Scientist: The starting design is a nanobody against a bacterial carrier domain-containing protein. The target sequence is MTTEQAHSPRAISVDEALAWVAEMFEEPRENVQAATPRDEIPAWDSLGQLVLMAQLDERFGIRLTEAELPGLKSVQDILDVLQRHDRLTDGSLRTSA
The nanobody begins as QVQLQESGGGLVQAGGSLRLSCAASGRTSSILVLGWFRQAPGKEREFVATVLIRRGQLVYADFVKGRFTLSRDNAKNMVYLQMNSLKPEDTAVYYCGALVLLVSGGTSRPEFYWGQGTQVTVSS

The predicted pose of the binder on its target:
């Protein structure tokens, strides 16, 4: 077998995750940082929540319930979901911005 | 390329029921989310009830409160919305919608496809 990674084969870097979030919500990459609040991302509305939920499942195998989605209020919360499921190769630094 | 055809809308008195049907055709294997959305005059389109196809998870908007039931026929790529205890505030154009993940150039992009819509009018 090839070199074994410490994380899931679906794991990505924090920078790749930020780029993914930017593409998902149709934002310029520079507008998306860990601290970016949801209300500064117009496409992150009720349809955007469905997109996020579907992509977390399809791309990462992460199943969030509709009840859990109200707790996603910033890009950092998305990174935290990825980190909890070992989908970040370089780990999320959660120190305050 | 996904095509969606709705049917079943109409005029009904408050407290009544309607059943909406949606047939999906075309490249349906790439659908991630299929279901119902609505848009009332002067308002944005809002999610009503959907199924996440991969795991069959049903997701309902809070305002449904058990009044609407989503069901599907996987063999026919059909979804149905049974709407009971209808209220005047449920009056809207109801759209079947599908979220498709388009893969191109090593990236993926979500895209919604919509039917033409079916009018539901609930009189008091």
């Amino acid at each position: 077998m090839t070199t074994e990674q410490a994380h899931s084969p679906r794991a990505i870097s924090v920078d790749e995750a930020l780029a993914w979030v930017a593409e998902m919500f149709e934002e310029p990459r520079e507008n998306v940082q860990a601290a970016t609040p949801r209300d500064e991302i117009p496409a992150w509305d009720s349809l955007g929540q469905l997109v996020l939920m579907a992509q977390l499942d399809e791309r990462f195998g992460i199943r969030l319930t509709e009840a859990e989605l109200p707790g996603l209020k910033s890009v950092q919360d998305i990174l935290d979901v990825l980190q909890r499921h070992d989908r970040l190769t370089d780990g999320s630094l959660r120190t305050s911005a | 390329q996904v095509q969606l055809q709705e049917s079943g809308g109409g005029l009904v008195q408050a407290g009544g029921s309607l059943r909406l049907s949606c047939a999906a055709s075309g490249r349906t294997s790439s659908i991630l989310v299929l279901g119902w959305f609505r848009q009332a005059p002067g308002k944005e389109r809002e999610f009503v009830a959907t199924v996440l196809i991969r795991r069959g998870q049903l997701v309902y908007a809070d305002f449904v409160k058990g009044r609407f039931t989503l069901s599907r026929d996987n063999a026919k790529n059909m979804v149905y919305l049974q709407m009971n205890s209808l209220k005047p505030e449920d009056t809207a154009v109801y759209y079947c919608g599908a979220l498709v993940l388009l893969v191109s150039g090593g990236t993926s992009r979500p895209e919604f496809y919509w039917g033409q819509g079916t009018q539901v009018t609930v009189s008091s």
How does it sit?

Colleague: With each chain numbered sequentially, the binder's framework residues F37, F47 and W114, plus L99, P110 and F112 in CDR3, cover a helical patch formed by target L47, L50 and V51. In CDR2, L52 rests on target M53, while R54 and R55 form salt bridges with target D57. Like charges also meet: binder R55 is near target R63, and binder E44 near target D45. All structures and effects on binding here are computed, not measured.

Scientist: Each trial modifies the best design so far, the parent. What does R54→P in CDR2 do?

Colleague: It scores above the start and becomes the parent. Arginine's salt bridge and backbone hydrogen bond to target D57 give way to proline resting against that residue. Binder R55 now also leans on D57, and binder S108 gains a backbone hydrogen bond to target E23. Proline may steady the loop, though that is an inference.

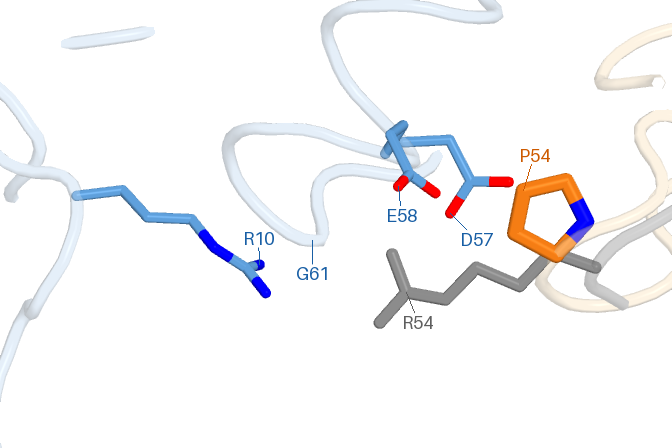
R54→P near target D57, E58 and G61, with the old side chain gray, the new one orange and target residues blue. The close-ups each come from a single predicted structure, whose polar contacts are dashed; the text counts only contacts that most of the models share.

Scientist: What about S108→H with F112→K, both in CDR3?

Colleague: The pair ranks lower. Histidine preserves the backbone bond to target E23, but lysine keeps only target L47, where phenylalanine also covered V51. Binder Q57 loses its hydrogen bond to the target L64 backbone, and binder V59 leaves target M53. A charge on the hydrophobic patch is a plausible cause, but neither substitution is isolated.

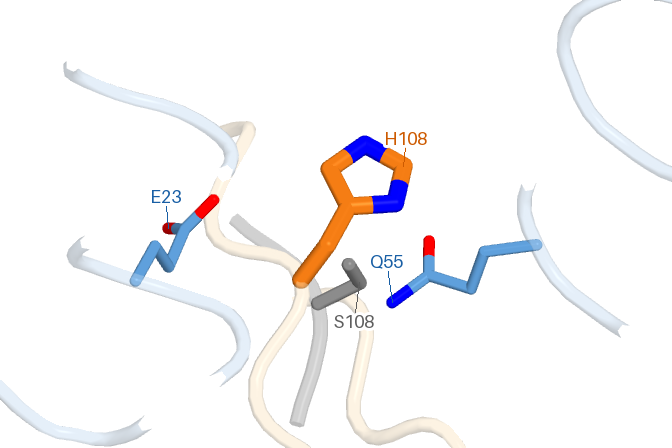
S108→H with target E23 and Q55.

Scientist: And F112→W alone?

Colleague: That is predicted to be beneficial, and it is carried forward. Tryptophan retains target L47 and V51 and also reaches target L50, so its broader ring probably buries more of the patch.

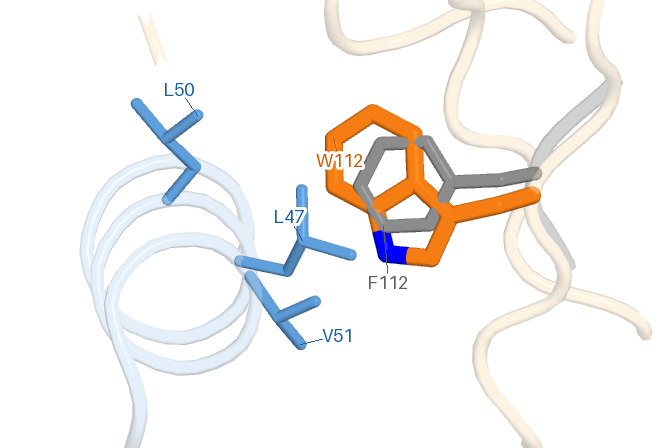
F112→W with target L47, L50 and V51.

Scientist: How does W112→L compare?

Colleague: It scores far below the parent. Leucine touches target L47 but gives up L50 and V51. Being hydrophobic seems insufficient here without the reach of a large ring.

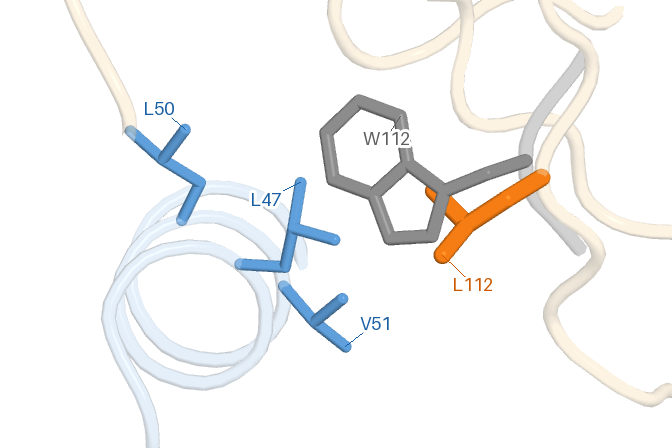
W112→L with target L47, L50 and V51.

Scientist: What happens with L99→I in CDR3?

Colleague: It is computed to be unfavorable. Both isomers contact target V51, and binder P110 picks up target M24, but binder W112 loses target L50. Branching closer to the backbone may disturb how the tryptophan sits.

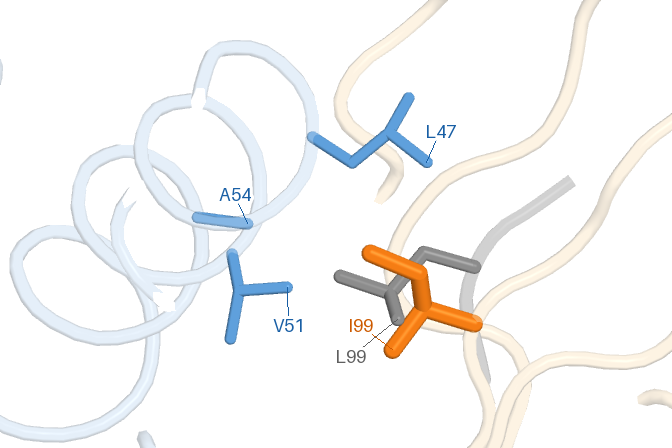
L99→I with target L47, V51 and A54.

Scientist: And T50→L with Q57→E, in CDR2?

Colleague: Together they rank much lower. Threonine only grazes target L50, and leucine merely grazes that and L47. Glutamine lay against target R63 and bonded to the L64 backbone, whereas glutamate holds no stable contact, perhaps because its side chain cannot donate a hydrogen bond. Binder F37, V59 and L101 also lose contacts, and the blame cannot be divided.

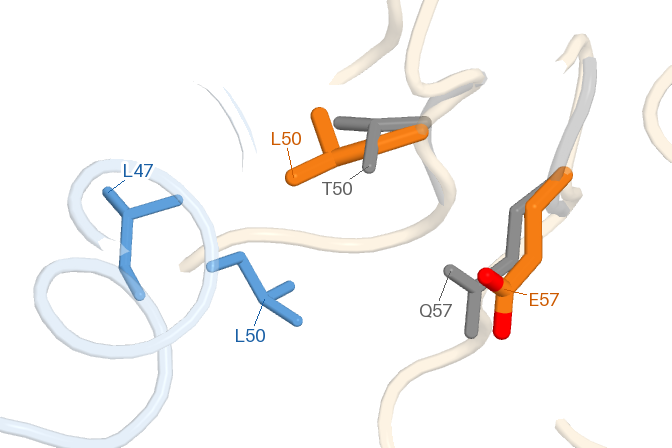
Q57→E and T50→L with target L47 and L50, the old binder overlaid on the new pose.

Scientist: What of P54→R together with L101→R in CDR3?

Colleague: This combination ranks higher and is the new parent. R54 regains its salt bridge and backbone bond to target D57. Position 101 trades leucine's contact with target Q55 for a salt bridge to target E58. Binder R109 also pairs with target E26, while binder S108 releases target E23. Positive charges suit these acidic residues, but since proline earlier outscored R54, the reversal itself may not be what helps.

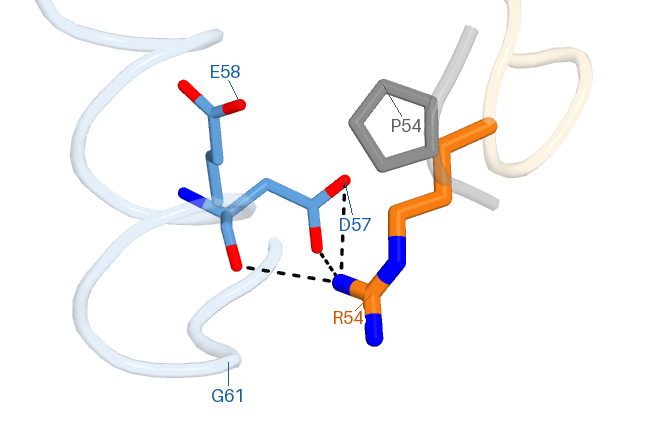
P54→R with target D57, E58 and G61.

Scientist: How do L99→K and R109→H in CDR3 fare?

Colleague: They are predicted to be strongly deleterious. The parent has L99 on target V51 and R109 paired with target E26, but the variant has no reliable pose from which to read contacts. Burying lysine at the hydrophobic patch could be costly, though that remains conjecture.

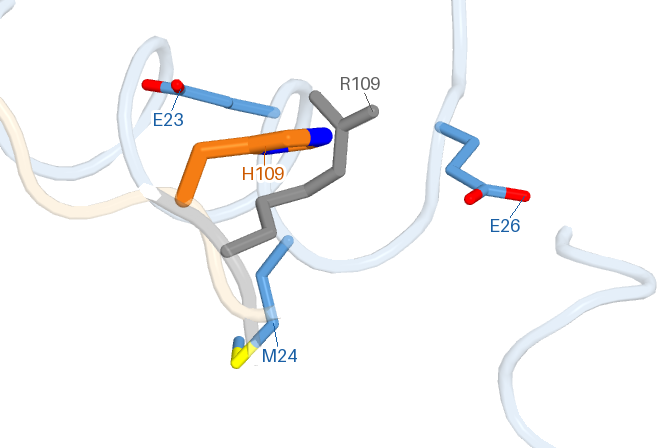
R109→H with target E23, M24 and E26.

Scientist: And R109→H paired with T50→F?

Colleague: That scores well below the parent, by a large margin. Phenylalanine meets target L50 and M53 more fully than threonine, but binder Q57 loses its bond to target L64. Histidine exchanges the target E26 salt bridge for contact with E23. The ring may crowd CDR2, although either substitution could be responsible.

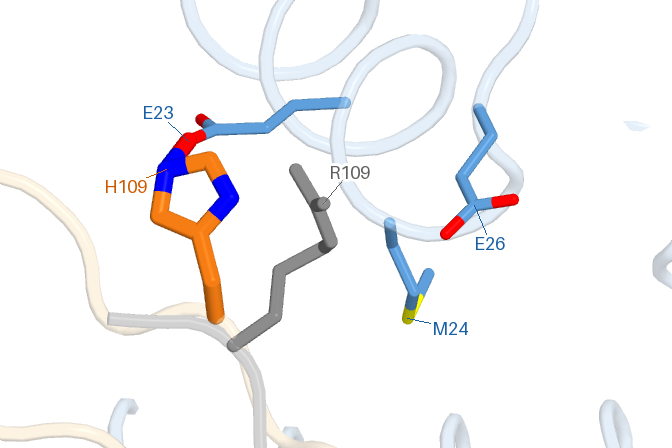
R109→H shown beside target E23, M24 and E26.

Scientist: What does P110→V in CDR3 do?

Colleague: It is predicted to be neutral, so the parent stays. Proline brushes target Q55, and valine brushes Q55 and V51. Binder R109 loses its salt bridge to target E26, suggesting that this pairing is dispensable.

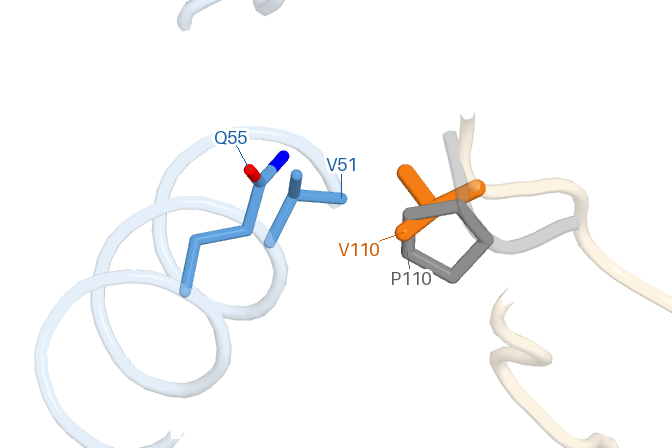
P110→V with target V51 and Q55.

Scientist: And L52→W in CDR2?

Colleague: It ranks lower. Tryptophan adds target L50 and A54 to leucine's contact with M53, but binder R54 no longer lies against target D57, and binder Q57 loses its bond to target L64. The added bulk seems to displace useful neighbors.

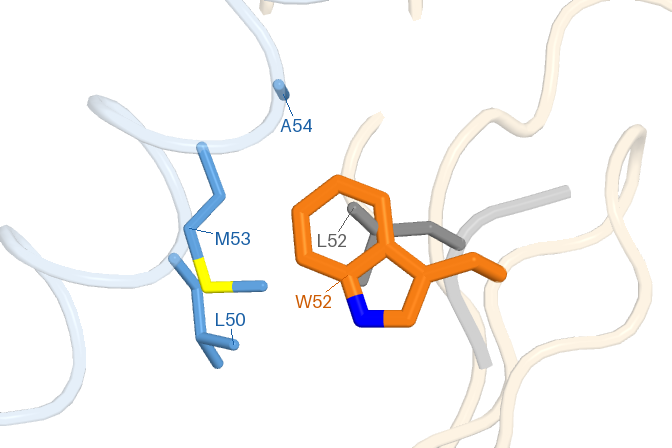
L52→W with target L50, M53 and A54.

Scientist: How about T50→L with V59→I, both in CDR2?

Colleague: The pair is computed to be highly unfavorable. Leucine now sits against target L50, which threonine hardly reached, and isoleucine keeps valine's contact with target M53. These contacts do not explain the drop. Every trial enlarging binder T50 has scored far lower, hinting at limited room, but always alongside another substitution.

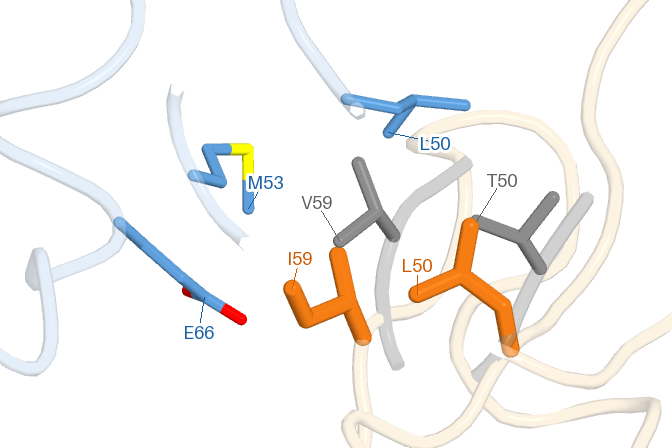
V59→I and T50→L with target L50, M53 and E66.

Scientist: What happens with L52→G?

Colleague: It scores far below the parent. Glycine has no side chain to cover target M53, and binder R54 again stops resting on target D57. Taken with the tryptophan result, this suggests that a medium hydrophobic residue both fills the space and supports the loop.

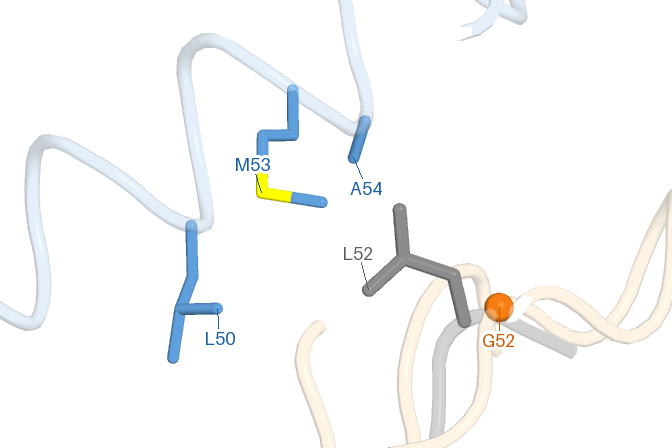
L52→G with target L50, M53 and A54.

Scientist: And R55→S in CDR2 combined with P110→V?

Colleague: This is computed to be favorable, and both are carried forward. Arginine lay against target D57 and R63, with a salt bridge to D57, while serine only skims them. Valine again brushes target V51 and Q55, and binder R109 lets go of target E26. Since P110→V alone was neutral, serine probably supplies the gain, perhaps by removing a positive charge beside target R63.

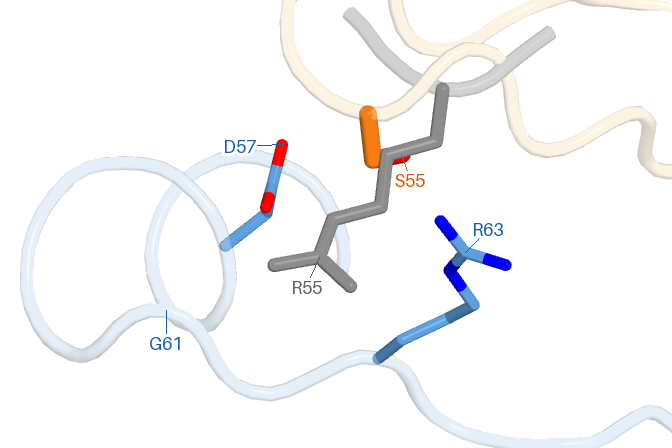
R55→S with target D57, G61 and R63.

Scientist: What about S55→E?

Colleague: It is predicted to be deleterious. Where serine made slight contact, glutamate presses a negative charge against target D57. Between that acid and target R63, either charge may meet repulsion, which would explain the preference for serine.

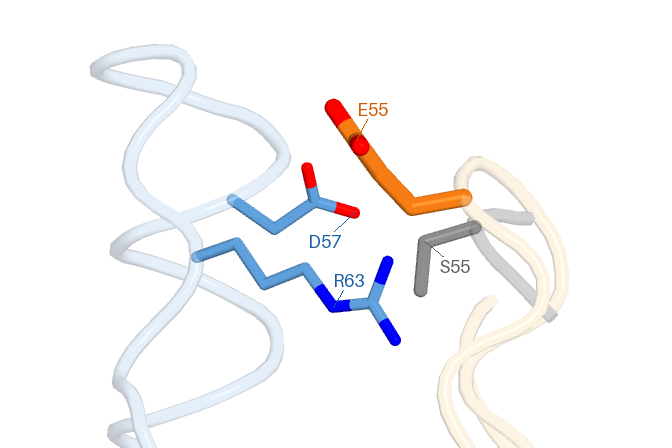
S55→E with target D57 and R63.

Scientist: And L58→E in CDR2?

Colleague: It ranks about level with the parent and is not kept. Neither side chain makes a lasting contact with the target, which fits the indifference.

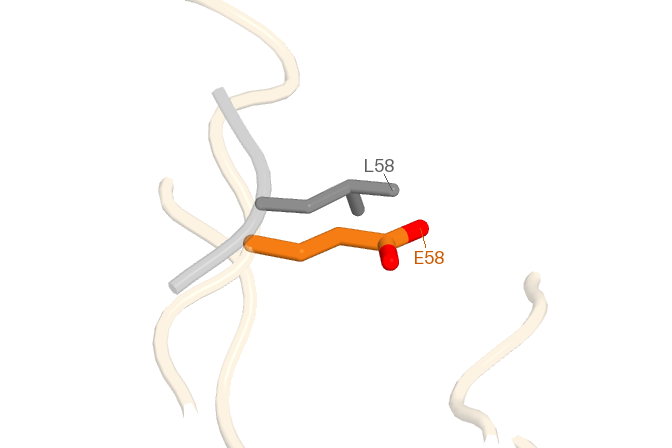
L58→E, with no target residue near enough to draw.

Scientist: What does R101→K do?

Colleague: It scores about the same, so arginine stays. Lysine preserves the salt bridge to target E58 and also rests against it. The positive charge appears to matter more than which residue supplies it.

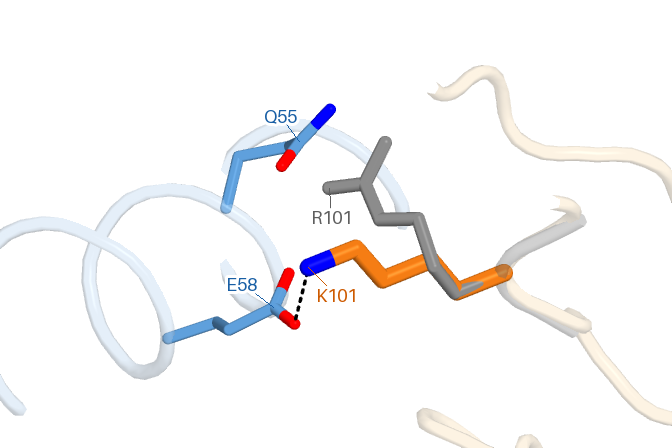
R101→K with target Q55 and E58.

Scientist: Which design is best overall?

Colleague: The one carrying R55→S, L101→R, P110→V and F112→W, with R54 restored. It ranks far higher than the start, and its interface is predicted with confidence. Its sequence is QVQLQESGGGLVQAGGSLRLSCAASGRTSSILVLGWFRQAPGKEREFVATVLIRSGQLVYADFVKGRFTLSRDNAKNMVYLQMNSLKPEDTAVYYCGALVRLVSGGTSRVEWYWGQGTQVTVSS

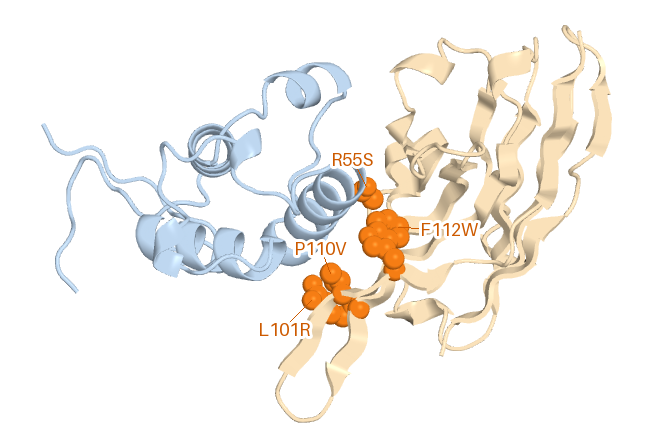
The final complex, with the target pale blue, the binder pale orange and side chains that differ from the start as orange spheres.

Scientist: So what does this target want from a binder?

Colleague: The predictions favor broad hydrophobic cover of target L47, L50 and V51: a large aromatic at binder 112, leucine at 99, and the framework's F37, F47 and W114 around them. Target M53 is met by binder L52 and V59, with leucine preferred at 52 over much larger or smaller residues.

Along the polar edge, they favor a positive residue at binder 101 facing target E58, a small neutral one at 55, and keeping binder Q57, which bonds to the target L64 backbone. Binder R54 pairs with target D57, though proline also scored well there. Binder positions 58 and 110 appear tolerant.

They argue against shrinking binder 112, isoleucine at 99, a charge at 55 and extra bulk that disrupts neighboring contacts. Less certainly, because those substitutions came in pairs, they also disfavor lysine on the hydrophobic patch and enlarging binder T50.